# Fitting a minibinder to the helices of FliT

The flagellar assembly protein FliT from Alcaligenaceae offers a helical surface where leucines, methionines and aromatic rings lie among charged side chains. A binder must cover the oily patches without stranding charges away from water, and must balance close packing against crowding. Here, variants of a 64-residue minibinder with two helices were each compared with the running best, initially the starting design. All structures and binding effects came from computation rather than measurement.

Target sequence: MSDTSNPIVDQYQIIASITRHMLELAQTARWEDVFEQSEHYQLAVEKLKNMEDLSVTEKQARRQLLTQILEDDAQIRHLATPELGRLGALLGNMKRQQTVLQAYYSPSVHP

Starting binder: AKELKRQIEEFLAELHETAKREGGPSPETRALLEGARKLLKEAKKFVKFENGMPDYLRKRLLNN

Computed backbone of the complex, before any changes:
Amino acid sequence: MSDTSNPIVDQYQIIASITRHMLELAQTARWEDVFEQSEHYQLAVEKLKNMEDLSVTEKQARRQLLTQILEDDAQIRHLATPELGRLGALLGNMKRQQTVLQAYYSPSVHP
Amino acid sequence: AKELKRQIEEFLAELHETAKREGGPSPETRALLEGARKLLKEAKKFVKFENGMPDYLRKRLLNN
Repeated sequence: MSDTSNPIVDQYQIIASITRHMLELAQTARWEDVFEQSEHYQLAVEKLKNMEDLSVTEKQARRQLLTQILEDDAQIRHLATPELGRLGALLGNMKRQQTVLQAYYSPSVHP
Repeated sequence: AKELKRQIEEFLAELHETAKREGGPSPETRALLEGARKLLKEAKKFVKFENGMPDYLRKRLLNN
């Protein structure tokens, strides 16, 4: 019949729920919310580490959830690439602005 | 993300040198300092995110 619930599997389900939510946030470019949820993700993993030091029994369910979590995590990291690209472009713009300003204003007082 | 953070830190150092030569930052240099500091804050969040998450879980999958 249905098993007694396994608290380790339950914790993996919580983590999977968090990473799925983070993926949805990343897909809509809500990166501040992704970073906030990342704190919850890290805390949930720490809790899991303590639980798994005590007992582990259901390898098949664990492996399926772990695979899904890591696949979602990888997709979140992939979606970060264009956002990092945007930040790099902003830096490039600032560098060009500084160069133009130095050419017209600050270095010309050097004569 | 670590490379972006490093590049922003280098740019901030250049801006601080510029502000020093100006005898305190001009309005334009101050605006660039503000923008670069905000960008560094965002980049640091990405670095923390990239550093922190899958090591235990990845090892768990590999070590069954």

## P54G

Predicted binding with P54G held. In binder helix 2, Pro54 had only grazed target Asp73 and Arg77, while glycine made a backbone hydrogen bond to target Tyr41. Glycine's flexibility may have offset that bond. The starting design stayed.

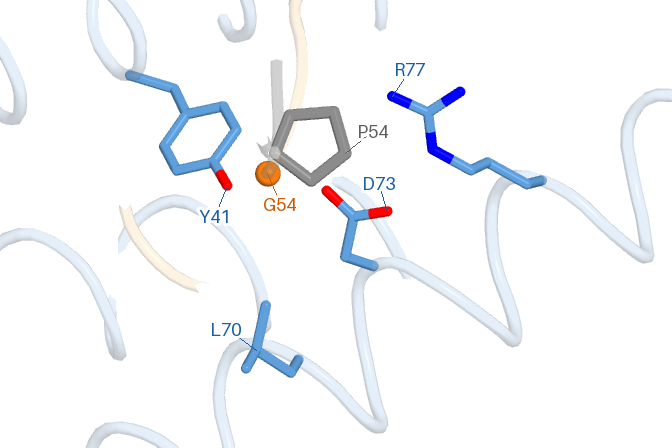
P54G beside target Tyr41, Asp73 and Arg77, with the old side chain gray, the new one orange and target residues blue. Dashes in these pictures mark polar contacts in a single prediction; the text follows the consensus of the predictions, so the two can differ.

## L39R/E42R

Under L39R/E42R, the modelled interaction was essentially unaffected. In helix 2, binder Arg39 kept leucine's contacts with target Leu90 and Met94 but lost Leu87 and Leu91. Binder Arg42 replaced a salt bridge to target Arg86 with bridges to Glu32 and Glu83. Better charge pairing may have balanced lost packing, and neither edit was kept.

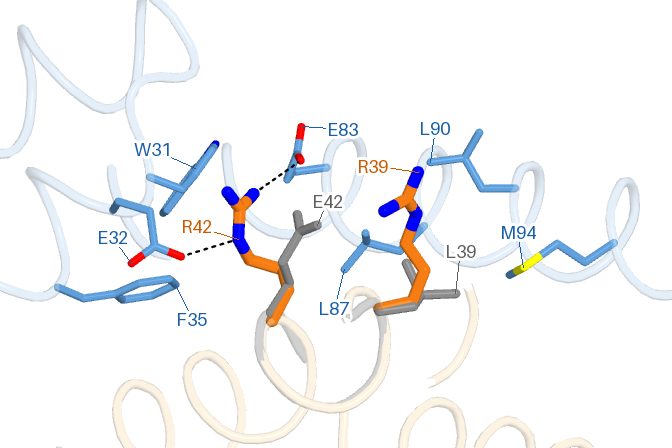
L39R/E42R among target Glu32, Glu83, Leu87, Leu90 and Met94.

## L15N/E50D

The L15N/E50D candidate was predicted to associate about as readily as the running best and was set aside. In helix 1, binder Asn15 lost leucine's packing on target Gln98, and binder Thr18 lost its hydrogen bond there. In helix 2, Asp50 gave up a backbone hydrogen bond to target Arg77. These contacts appeared dispensable.

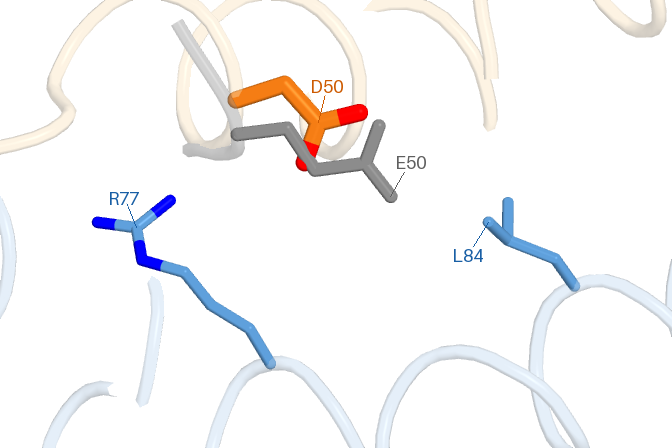
E50D near target Arg77 and Leu84.

## F49M

For F49M, the prediction was no real change in affinity. Binder Phe49 had packed against target Phe35, Ser38, Ile76 and Arg77, with a backbone hydrogen bond to the last. Methionine lay against target Trp31, Phe35 and Ser38, apparently exchanging one hydrophobic fit for another. The running best stood.

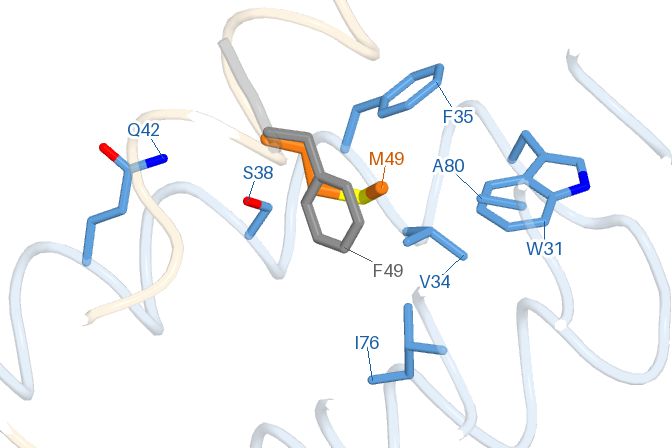
F49M among target Trp31, Phe35, Ser38 and Ile76.

## R21T

Computed binding with R21T stayed level. Binder Arg21, in helix 1, had only brushed target Gln102, and threonine found no lasting partner. Little seemed at stake at this edge of the interface, and the edit was dropped.

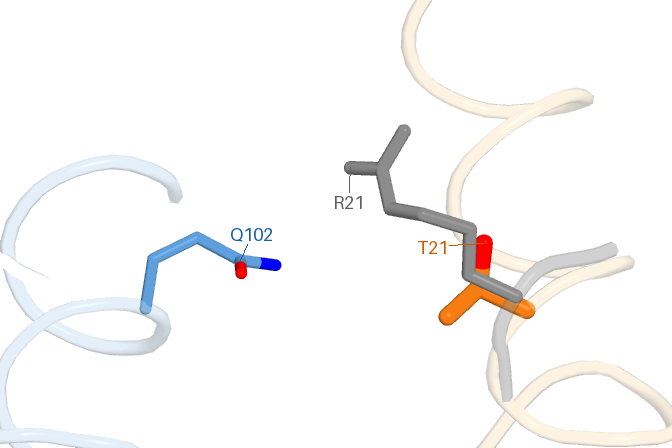
R21T near target Gln102.

## F46M/E50S

Under F46M/E50S, interaction was predicted to be neither favoured nor disfavoured. Binder Met46 retained phenylalanine's contacts with target Phe35, Ala80, Glu83 and Leu84 but lost Trp31 and Leu87. Binder Ser50 lost the backbone bond to target Arg77. Methionine perhaps preserved enough nonpolar cover, but the pair was not retained.

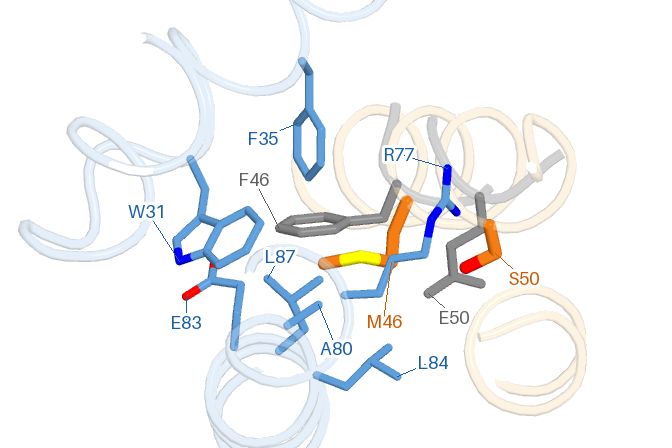
F46M/E50S beside target Trp31, Phe35, Arg77 and Leu84.

## M53F/N64E

The M53F/N64E candidate was expected to associate as readily as the running best. Binder Phe53 added target Asp73 to methionine's contact with Arg77. At the binder's tip, Glu64 formed a salt bridge to target Arg62 and still hydrogen-bonded to Arg63, through backbone. The extra contacts brought no evident advantage, and neither edit stayed.

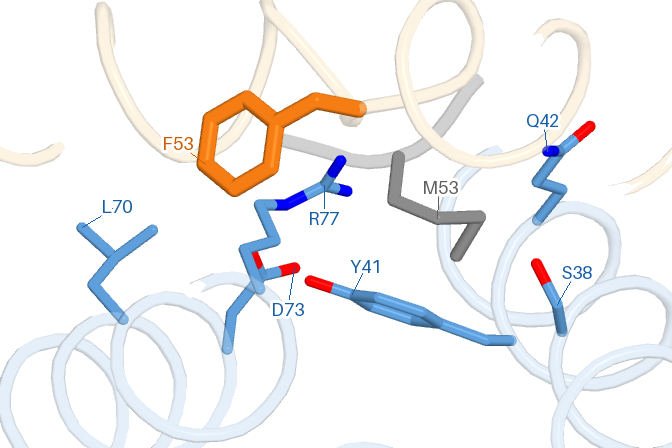
M53F near target Tyr41, Asp73 and Arg77.

## F49K/Y56K

For F49K/Y56K, predicted affinity was about unchanged. Binder Lys49 lost the aromatic packing and placed a positive charge near target Arg77. Binder Lys56 traded tyrosine's contacts with target Val45, Leu48, Lys49 and Glu52 for a salt bridge to Glu46. The contacts did not readily explain this tolerance. Both edits were dropped.

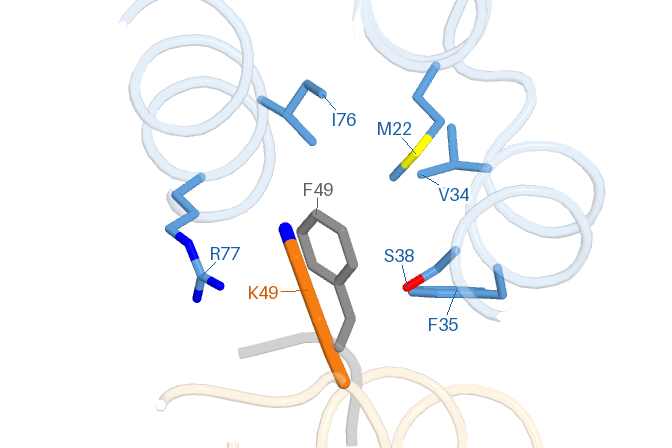
F49K among target Phe35, Ile76 and Arg77.

## L39R

Modelled binding with L39R alone held. Binder Arg39 again touched target Leu90 and Met94 while losing Leu87 and Leu91. Its long aliphatic stem may have partly replaced leucine, so the earlier pair need not have relied on E42R for compensation. The starting design remained.

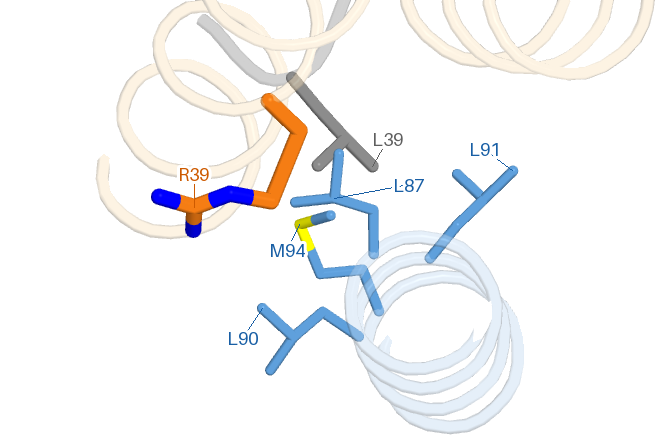
L39R against target Leu87, Leu90, Leu91 and Met94.

## K48R/N64Q

Under K48R/N64Q, the computed interaction was largely unaffected. Binder Arg48 preserved lysine's salt bridge to target Glu39, consistent with their shared charge. Binder Gln64 rested against target Arg63 instead of hydrogen-bonding to it. Neither conservative edit was adopted.

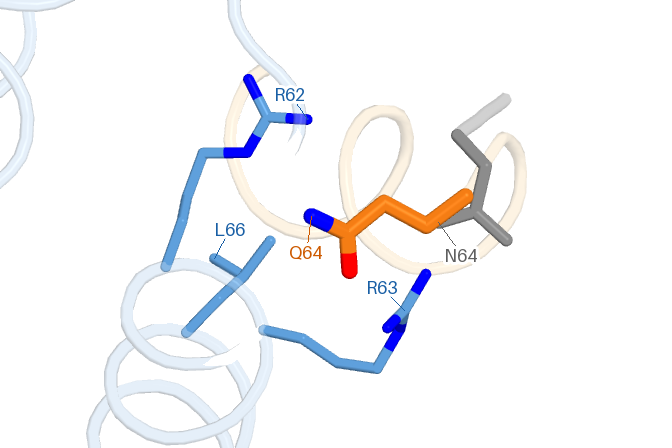
N64Q beside target Arg62, Arg63 and Leu66.

## L4I/E22G

The L4I/E22G candidate was predicted to associate much like the running best, which stayed. In helix 1, binder Ile4 covered target Leu87 just as its isomer leucine had, and binder Gly22 lost only a glancing contact with target Gln102.

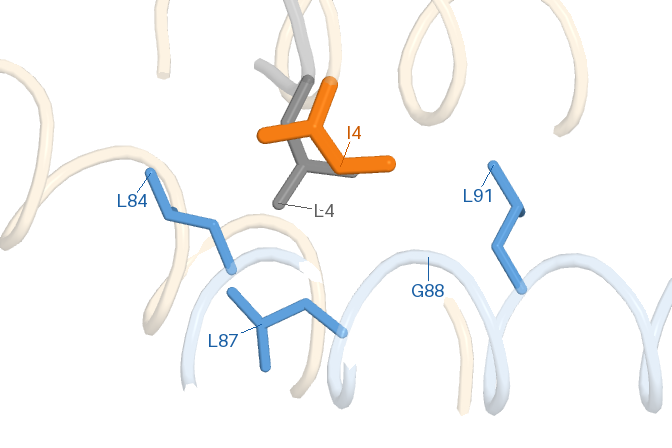
L4I near target Leu84, Leu87 and Leu91.

## F49M/L57G

For F49M/L57G, the prediction was a gain of affinity, making it the running best. Binder Met49 again settled against target Trp31, Phe35 and Ser38, while Gly57 surrendered leucine's packing on target Tyr41, Val45 and Leu66.

Because F49M alone had been neutral, the gain presumably needed L57G, by itself or in combination. Lost packing did not explain it, although removing the side chain may have let the end of helix 2 sit differently.

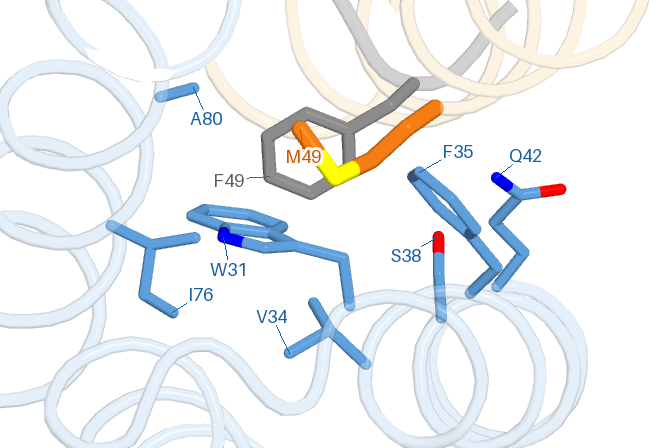
F49M beside target Trp31, Val34, Phe35 and Ser38.

## N64D

Predicted binding with N64D worsened. In the new running best, binder Asn64 made a backbone hydrogen bond to target Arg62, and aspartate made a salt bridge instead. An ion pair at a chain end may not repay the cost of shedding water, although glutamate had been tolerated here alongside M53F. Asn64 stayed in the binder.

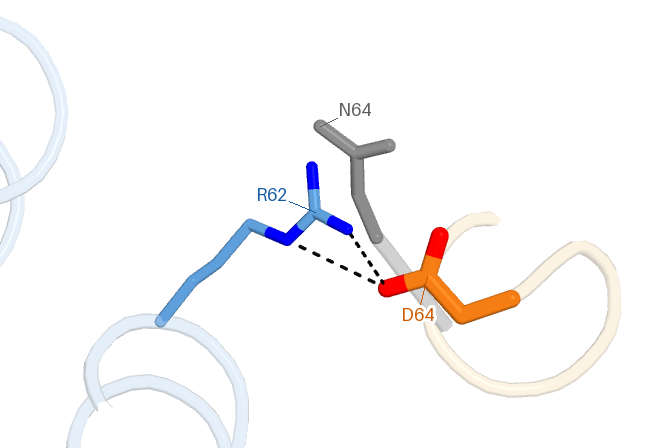
N64D near target Arg62, with the old binder laid onto the new pose.

## G52I

Under G52I, interaction with the target was predicted to be favoured. Binder Gly52 had scarcely reached target Gln42, whereas isoleucine packed against both Tyr41 and Gln42. Binder Met53 also gained target Asp73 and Ile76, and binder Tyr56 hydrogen-bonded to target Glu46. The added bulk probably filled vacant space and may have steadied helix 2. G52I was carried forward.

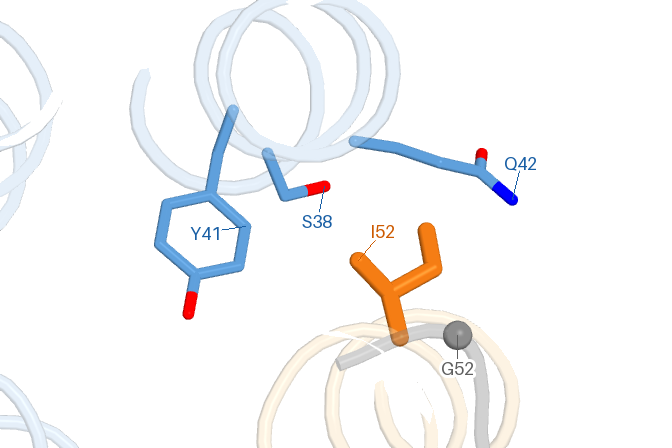
G52I against target Ser38, Tyr41 and Gln42.

## E42A/K45Y

The E42A/K45Y candidate was predicted to associate far less readily than the running best and was discarded. Binder Glu42 had paired with target Arg86 and touched Leu87, while alanine reached only target Phe35. Binder Tyr45 exchanged lysine's salt bridge to target Glu32 for a hydrogen bond to Glu39.

The pose shifted, and binder Lys48 lost its own bridge to target Glu39. Losing these charge pairs together plausibly caused the drop, but neither edit was tested alone.

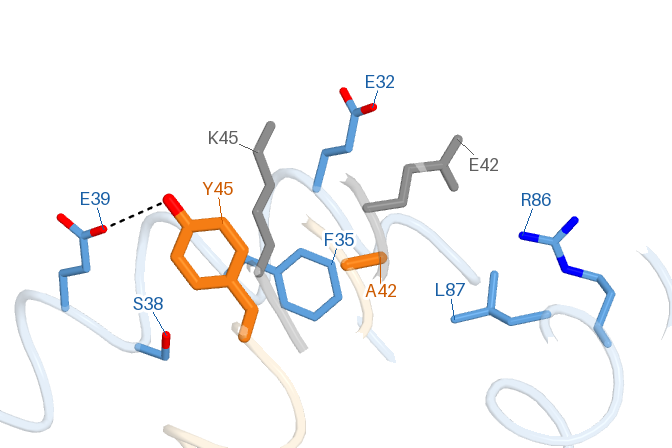
E42A/K45Y among target Glu32, Phe35, Glu39 and Arg86.

## A36Q/L61A

For A36Q/L61A, the prediction was a large loss of affinity. Binder Gln36 packed against target Met94, which alanine had only skimmed. Binder Leu61 had nestled among target Tyr12, Ile15, Leu66 and Ile69, with a backbone hydrogen bond to Tyr12, and alanine kept no stable contact. Uncovering that hydrophobic patch seemed the likelier cause, though crowding by glutamine could not be excluded. Neither edit was kept.

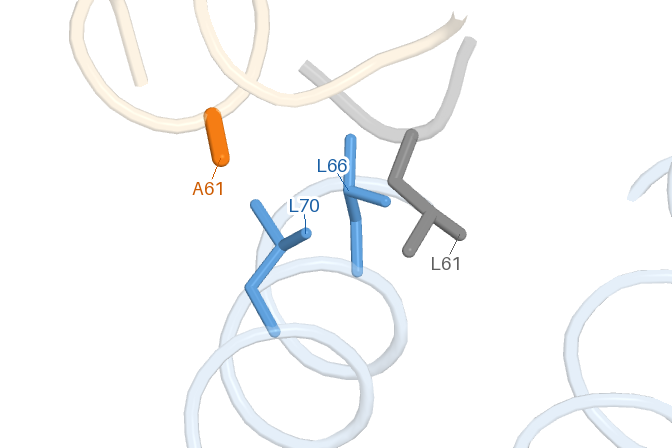
L61A near target Leu66 and Leu70, with the old binder laid onto the new pose.

## P54G/R60Y

Computed binding with P54G/R60Y improved, and both edits were kept. Binder Gly54 loosened proline's contact with target Arg77. Binder Tyr60 retained arginine's packing on target Val45 and Lys49 and added Glu46, while binder Leu61 gained target Val45. A neutral ring may suit the neighbourhood of a lysine better than another positive charge does. P54G alone had been neutral, but in a different background, so the credit belonged to the pair.

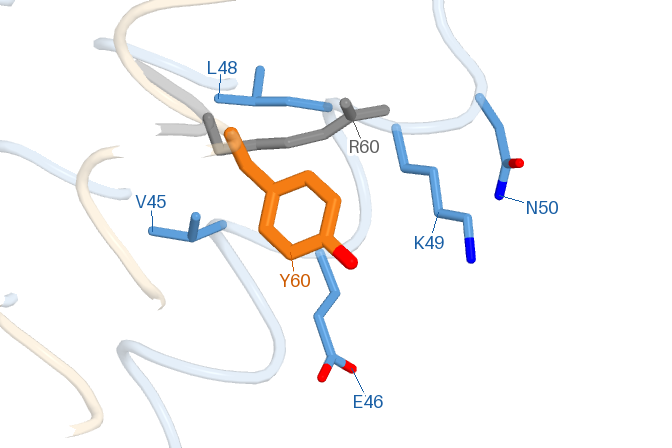
R60Y beside target Val45, Glu46 and Lys49.

## The final design and what FliT asked of it

The overall best carried F49M/G52I/P54G/L57G/R60Y. It was predicted to bind far better than the start, with a confidently modelled interface.

Final binder: AKELKRQIEEFLAELHETAKREGGPSPETRALLEGARKLLKEAKKFVKMENIMGDYGRKYLLNN

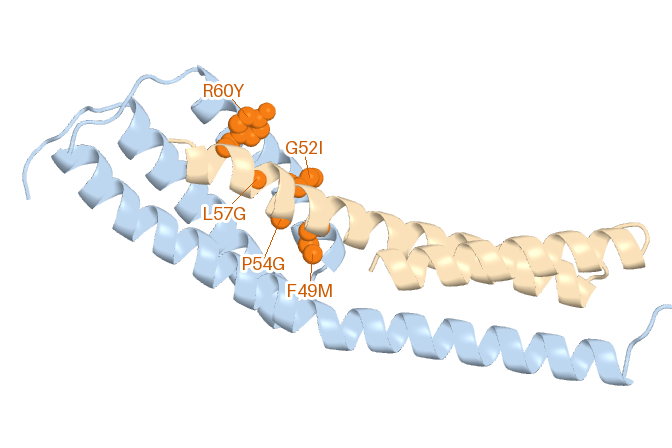
The final complex, with the target pale blue, the binder pale orange and side chains that differ from the start as orange spheres.

The predictions favoured hydrophobic packing along binder helix 2. The clearest evidence was for Ile52 in place of glycine, against target Tyr41 and Gln42. Paired edits supported binder Leu61 in the patch around target Tyr12 and Leu66, and binder Tyr60 beside target Val45, accompanied by glycines at binder positions 54 and 57. Binder Phe46 and Met49 covered target Trp31 and Phe35, although both positions tolerated substitution. Binder Ile8, Phe11 and Leu32 covered the target helix from Leu91 to Gln98, but were never varied.

Beside this packing, the predictions favoured retaining binder Glu42 and Lys45, with positive side chains at binder positions 45 and 48 facing target Glu32 and Glu39. They argued against E42A/K45Y, A36Q/L61A and a terminal aspartate, and gave no reward simply for adding salt bridges.